# Reading a nanobody interface on a UPF0033 domain

The target is a UPF0033 domain-containing protein, or possibly one domain of it: MKYNLNVKHLFCPMSVIRLSEMIKKIKINDTIEILTTDTGVLHDISAWCKVHGHQVILVNQKTNEIIIFVEKTG

The starting binder is a nanobody of 121 residues: DVQLQESGGGSVQAGGSLTLSCTASGLDVEYNNLGWYRQAPGKERELIATITSRGRTYYKDSVQGRFIITRDNTGDNTKSTVTLQMNRLKPEDTAVYYCNTINVLIVTRTWGQGTRVTVSS

Co-folded model of the target and the binder:
């Protein structure tokens, strides 16, 4: 199942908090497409995913946005 | 230092196949995603496919079902090979194809030199 999380204009704790809340509601192997404009958010999401055993499967950096796909893996 | 070496580009008629290969060294294999981007004349570089260290793949919709990305992490924790099998090629697939890696933890990206693929009708 693929879910969407728009965290544009959020700073570091809120973006990760939103991701952590969604991770609790989805199943293993479900994916979340995360939309942000900030590379600091990308770093925080990647670090959080590493600590919690989830995978960052895609980072697509465009001119005005960053798209991050995360898969729940445990 | 991450090093990428690409091979396998060339010319082919529509409907044909090509296989691109990229050897990568200097990685942290656990955190480096590998992938392929392409850039057609007058266009921005676009993501085609990625693959994680554990084999999870992503494909751009327009190549889904035609392109196959694979990865071999043989050797030590610093080296990997990524391959893109391109089938049922179309003239719109004509582009320079770039091997790419990103360390997703430290957000550091490295590009290959590019290999040209030409698909004639």
């Amino acid at each position: 199942m693929k879910y969407n999380l728009n965290v544009k204009h959020l700073f570091c704790p809120m973006s990760v908090i939103r991701l952590s809340e969604m991770i609790k509601k989805i199943k293993i192997n479900d994916t979340i497409e995360i939309l942000t404009t900030d590379t600091g958010v990308l770093h925080d999401i990647s670090a959080w995913c590493k600590v919690h055993g989830h995978q960052v499967i895609l980072v697509n950096q465009k001119t005005n946005e960053i798209i991050i796909f995360v898969e729940k893996t445990g | 230092d991450v090093q990428l070496q690409e091979s396998g580009g060339g010319s082919v008629q529509a409907g044909g196949s090509l296989t691109l290969s990229c050897t990568a060294s200097g990685l942290d294999v656990e955190y480096n995603n590998l992938g392929w981007y392409r850039q057609a004349p007058g266009k921005e570089r676009e993501l085609i496919a990625t693959i994680t260290s554990r084999g999870r793949t992503y494909y751009k919709d327009s190549v889904q079902g035609r392109f196959i990305i694979t990865r071999d992490n043989t050797g030590d924790n610093t080296k990997s090979t990524v391959t893109l099998q391109m089938n049922r090629l179309k003239p719109e697939d004509t582009a320079v194809y770039y091997c790419n890696t990103i360390n997703v933890l430290i957000v550091t990206r490295t590009w290959g030199q590019g290999t040209r693929v030409t698909v004639s009708s």

The site has a helical side, with target residues T39, L42, H43, S46, A47 and K50, and a strand side, with Q55 through V59, Q61, F69 and E71. Target G53 lies in a loop between them. Numbering is sequential along each chain and follows no antibody scheme.

All structures and binding effects here are computed predictions, not laboratory measurements. Each trial makes a mutation in the binder and compares the result with the best design so far, called the parent.

## Along the target's strands

Trial 1 makes T52S in CDR2, where the threonine hydrogen-bonds to target Q55 and rests against both Q55 and I57. The mutant ranks worse than the parent and yields no reliable bound structure. Serine keeps the hydroxyl but lacks the methyl group, which may supply useful packing or hold that hydroxyl in place.

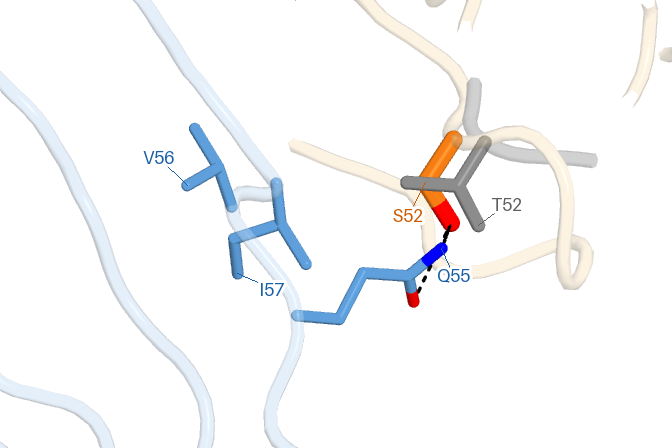
T52S beside target Q55, V56 and I57, with the old side chain in gray, the new one in orange and target residues in blue. Only one of the repeated predictions is pictured each time, with dashes for its possible hydrogen bonds; the text follows the consensus of the predictions, so the two can differ.

Trial 2, Y58N, replaces a CDR2 tyrosine that lies against target L58 and F69. It is a far poorer predicted binder. Its placement on the target is uncertain, but a short, polar amide is plausibly a poor substitute for a ring over this hydrophobic patch.

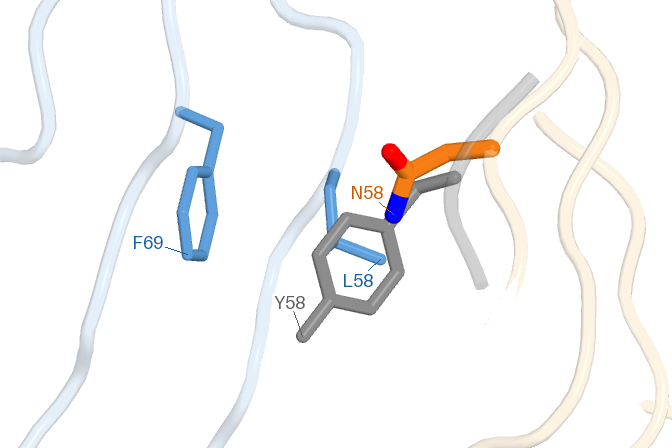
Y58N with target L58 and F69.

In trial 3, I102S changes the CDR3 residue that contacts target V59. The design scores far below the parent. Again there is no dependable complex to inspect, though the loss of hydrophobic cover for that valine is a likely cause.

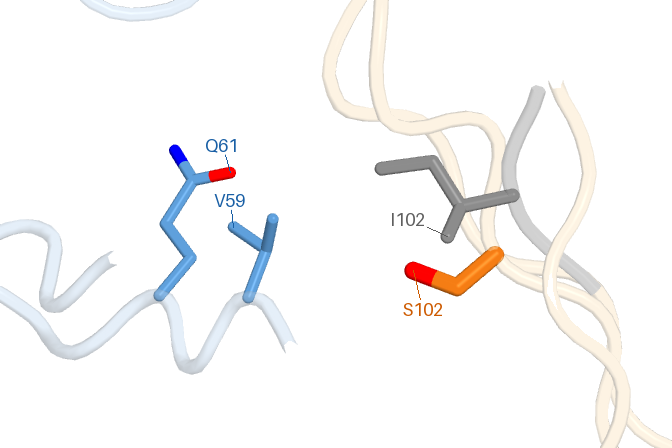
I102S near target V59 and Q61.

## CDR3 and the helix

Trial 4 tries L105V, shortening a CDR3 leucine that touches target A47. It ranks about level with the parent and is not kept. The valine leans on target K50 instead, so one helix contact may simply be standing in for another.

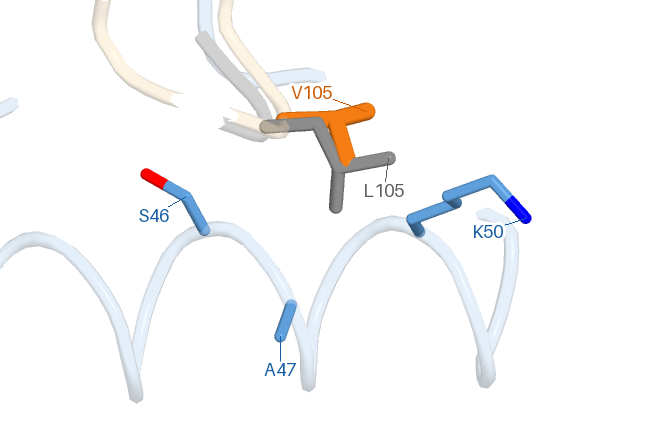
L105V alongside target S46, A47 and K50.

Trial 5, V107A, trims a CDR3 side chain that sits against target L42 and H43. It comes out ahead in the prediction and becomes the parent. The alanine only grazes target L42, while binder L105 gains contact with target H43. A smaller residue here probably lets the loop settle more comfortably against the helix.

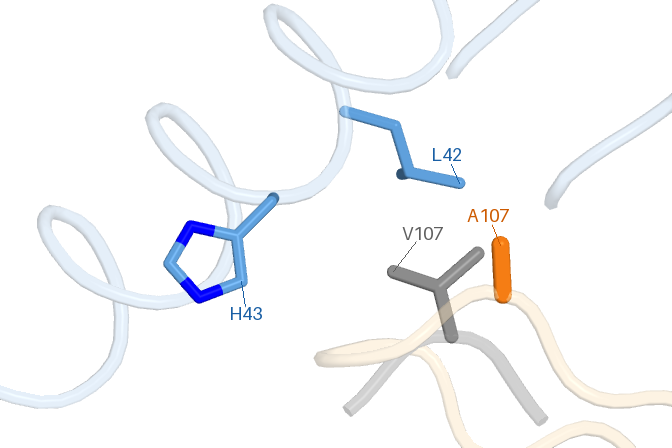
V107A facing target L42 and H43.

Further along CDR3, R109 hydrogen-bonds to the backbone of target V59. Trial 6 makes R109W, which scores about the same, leaving the parent in place. The tryptophan spreads over target T39, L42, V59 and Q61, and binder framework residues Y37 and L47 pick up contacts. However, binder E30 loses its salt bridge to target K50, and binder T50 and R54 lose hydrogen bonds to the target backbone. The gains and losses appear to cancel.

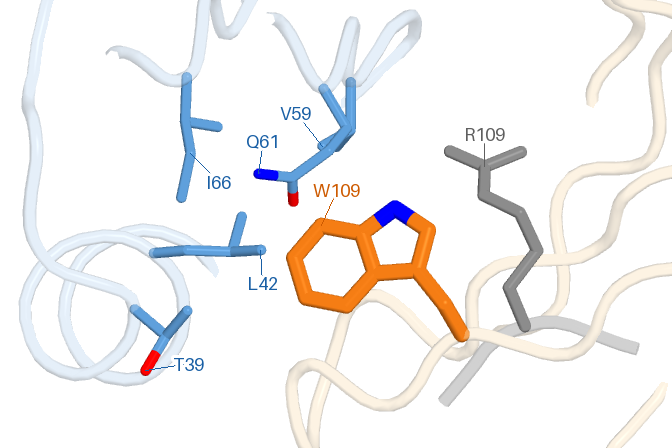
R109W among target T39, L42, V59, Q61 and I66.

## Around the target's K50

Trial 7 introduces S53D in CDR2, where the serine has no consistent contact with the target. The result is a better predicted binder, so the parent now carries V107A+S53D. The aspartate forms a salt bridge with target K50. Binder E30 trades its own salt bridge with that lysine for a backbone hydrogen bond, and binder N33 adds a hydrogen bond to the backbone of target I57. Position 53 seems a well-placed spot for a negative charge.

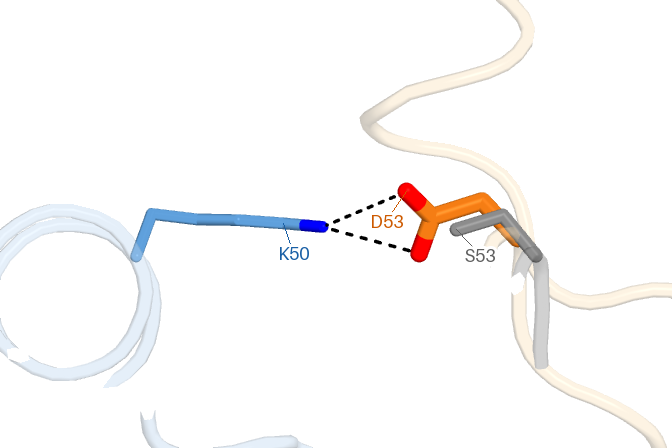
S53D with target K50.

Trial 8 is L105I, at a CDR3 leucine that now touches target H43, S46 and A47. The mutant ranks worse. Isoleucine keeps S46 and A47 but misses H43, and among several shifts elsewhere, binder N33 loses its bond to target I57. Moving the branch closer to the backbone may spoil the fit to the helix in this parent.

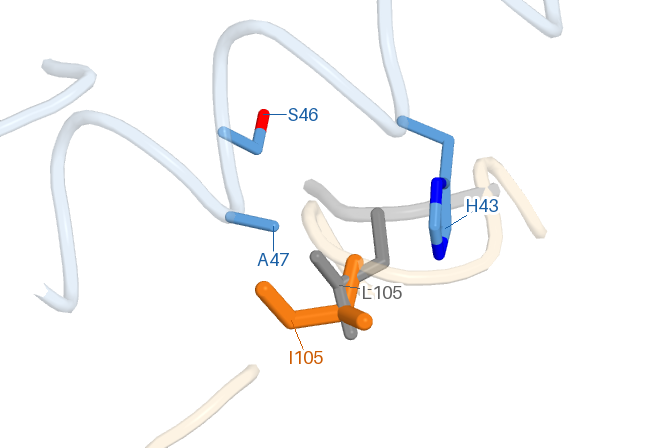
L105I next to target H43, S46 and A47.

Trial 9, Y31W, enlarges a CDR1 ring that rests on target K50. It scores above the parent and is carried forward, giving V107A+S53D+Y31W. The tryptophan keeps K50 and extends over target S46 and A47, while binder L105 gives up its contact with S46. The broader ring probably covers this stretch of helix more fully.

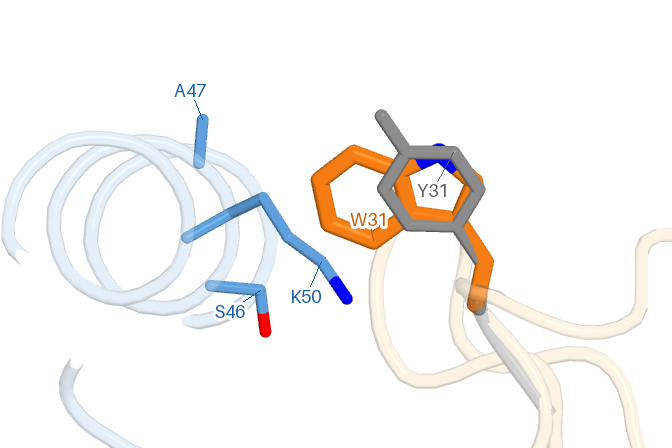
Y31W beside target S46, A47 and K50.

Trial 10 makes D53L, exchanging the CDR2 salt-bridge partner of target K50 for a hydrophobic residue of similar shape. It comes out far behind in the prediction. Leucine finds no lasting contact, although binder E30 now packs against the lysine. Since aspartate outranks both serine and leucine here, its charge is the likely advantage.

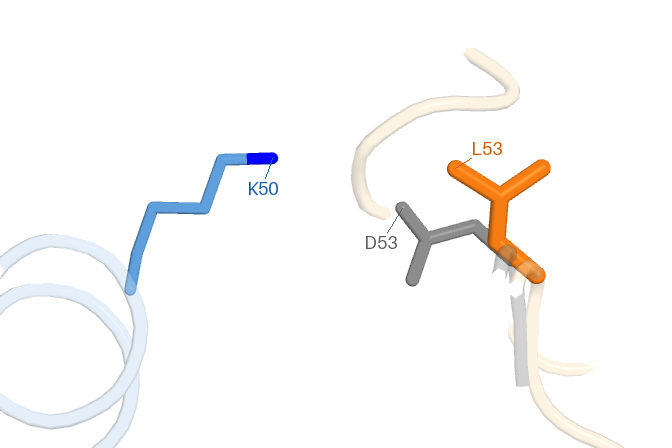
D53L near target K50.

## CDR2 and CDR3 across the site

Trial 11, R56V, changes a CDR2 arginine that lies against target I57 and E71 and forms a salt bridge with the latter. The mutant is a poorer predicted binder. Valine touches target Q55 and I57 but offers nothing to E71, which suggests that the arginine's reach and charge are useful.

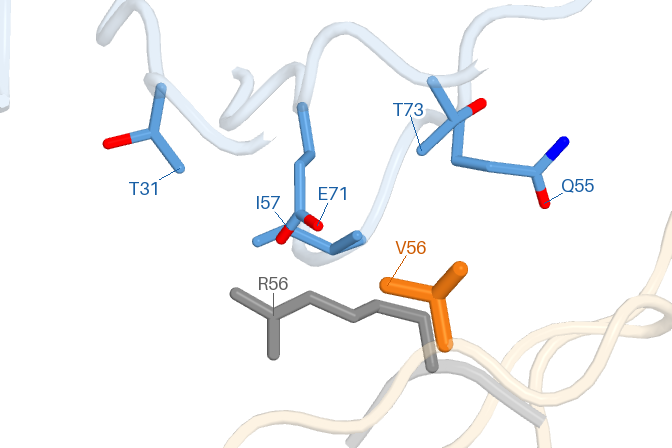
R56V with target T31, Q55, I57, E71 and T73.

Trial 12 makes N103L at a CDR3 asparagine with no persistent target contact. It ranks far worse, and its bound position cannot be assigned with confidence. Interface contacts do not explain this result. The asparagine may help shape the loop.

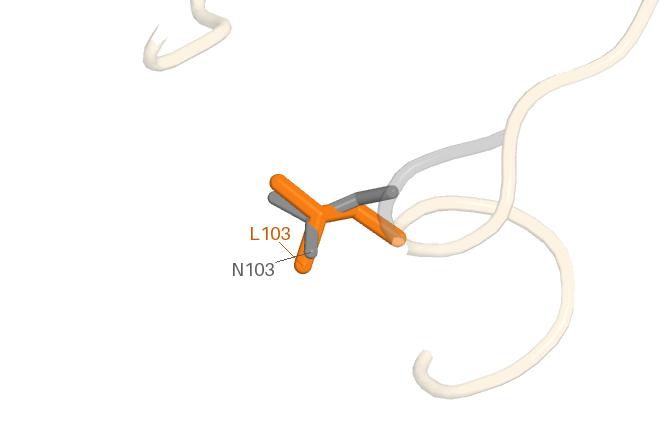
N103L, with no target residue close enough to be drawn.

In trial 13, L105F puts a ring in place of the CDR3 leucine touching target H43 and A47. The design scores below the parent. Phenylalanine meets the same residues, so the contacts give no clear reason, though its flat, bulkier shape may fit them less well.

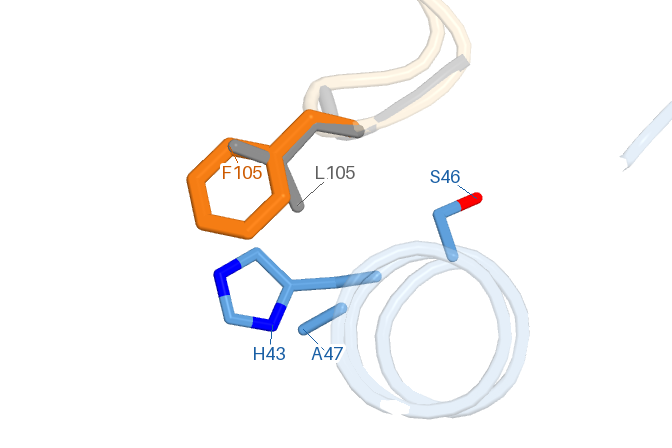
L105F alongside target H43, S46 and A47.

Trial 14, A107M, lengthens the CDR3 alanine that lightly brushes target T39, L42 and Q61. It is a far poorer predicted binder, even though methionine reaches target L42, V59, Q61 and I66. Alanine has now outranked both valine and methionine, which suggests that room is limited and extra contacts come at the cost of crowding.

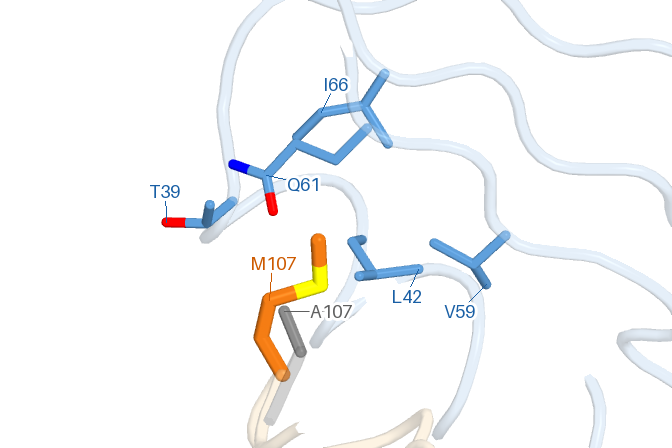
A107M among target T39, L42, V59, Q61 and I66.

## The target's backbone and the strand edge

Trial 15 makes R109S in CDR3, where the parent's arginine hydrogen-bonds to target Q61 and the backbone of V59. It comes out behind in the prediction. Serine keeps only the link to Q61. Binder Y37 also bonds to that glutamine, but CDR1 residues E30, W31 and N33 each lose a contact. Arginine and tryptophan both reach target V59, so serine may simply be too short.

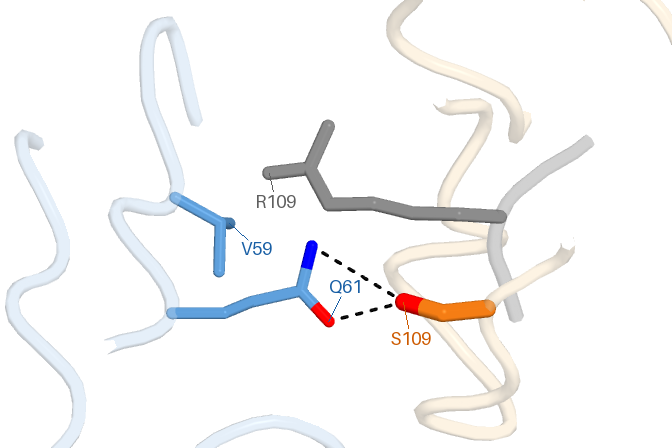
R109S with target V59 and Q61.

Trial 16, R54Y, replaces a CDR2 arginine that rests on target Q55 and hydrogen-bonds to the backbone of target G53. The mutant ranks worse. Tyrosine lies against target K50 and Q55 without making the backbone bond, and the added packing apparently does not compensate.

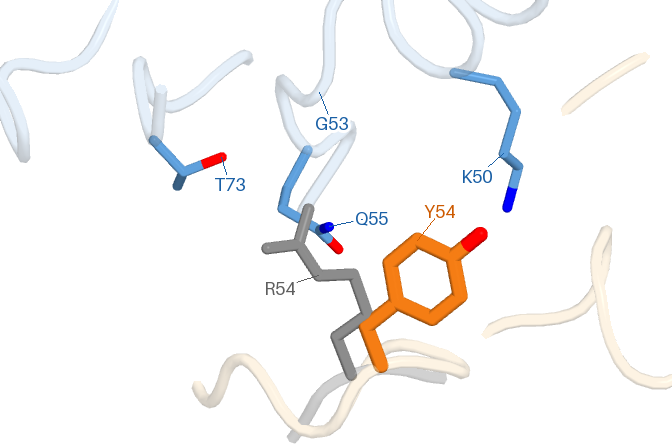
R54Y near target K50, G53, Q55 and T73.

Trial 17 tries I102P at the CDR3 contact with target V59. It scores far below the parent, and the binder shifts on the target. Proline touches target L58 and makes a backbone-to-backbone hydrogen bond with V59. Binder L105 gains target T39 and L42, while binder W31 loses target A47 and K50. Proline's rigidity may redirect the loop, and like serine it probably cannot replace isoleucine's packing against V59.

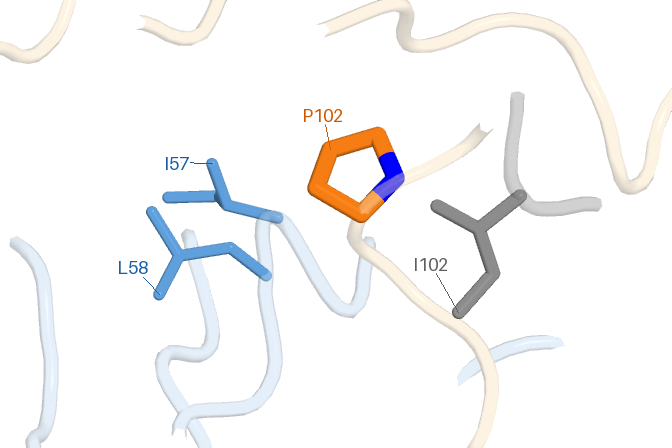
I102P with target I57 and L58, the old binder laid onto the new pose.

Trial 18, N33K, changes a CDR1 asparagine that hydrogen-bonds to the backbone of target V56. It comes out far behind in the prediction. Lysine touches V56 without that bond, and among other rearrangements, binder T50 loses its bond to the backbone of target I57. A long, charged side chain seems to disrupt the close polar fit along this strand.

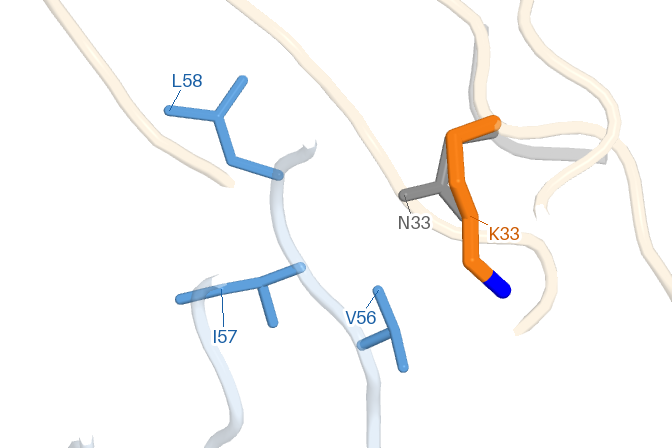
N33K beside target V56, I57 and L58.

Trial 19 makes Y58H in CDR2, where the parent's tyrosine contacts target L58. The two designs rank about equally, and the parent stays. Histidine keeps that contact, and binder R56 gains a hydrogen bond to target N29. Set beside Y58N, this suggests that an aromatic ring matters more than tyrosine's hydroxyl.

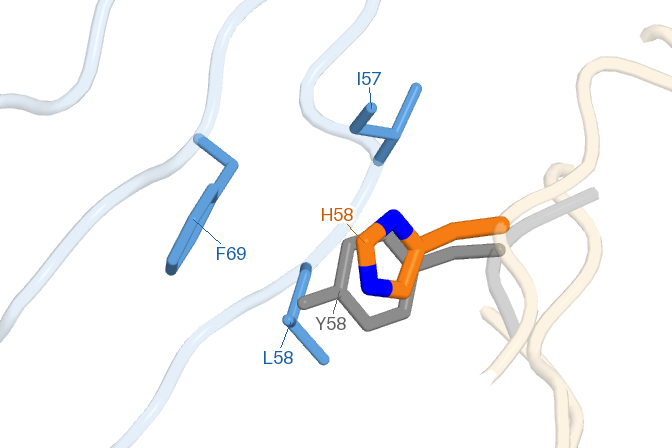
Y58H with target I57, L58 and F69.

## The whole interface

The best design is Y31W+S53D+V107A. It ranks far better than the starting nanobody, and its interface is predicted with confidence.

Its sequence is: DVQLQESGGGSVQAGGSLTLSCTASGLDVEWNNLGWYRQAPGKERELIATITDRGRTYYKDSVQGRFIITRDNTGDNTKSTVTLQMNRLKPEDTAVYYCNTINVLIATRTWGQGTRVTVSS

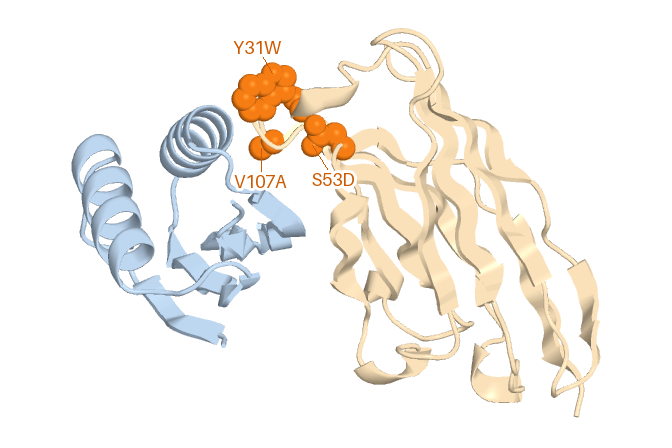
The final complex, with the target in pale blue, the binder in pale orange and the side chains that differ from the start as orange spheres.

Against the target's helix, the predictions favor a broad aromatic ring at binder position 31, a negative charge at 53 to pair with target K50, and a small residue at 107. Leucine suits binder position 105, where valine ties in the starting design but isoleucine and phenylalanine fall behind in later parents.

Along the strands, they favor binder I102 against target V59, a ring at binder position 58 over target L58, and binder T52 beside target Q55 and I57. The preferred polar links join binder N33 to the backbone of target V56, binder R54 to the backbone of target G53, and binder R56 to target E71. Binder position 109 appears to need enough length to reach target V59.

The changes to avoid most, by these predictions, are methionine at binder position 107, leucine at 53 or 103, lysine at 33, asparagine at 58, and serine or proline at 102. Touching more of this target is not enough to improve predicted binding. The favored designs match its charges, keep the hydrogen bonds to its backbone and add bulk only where there seems to be room.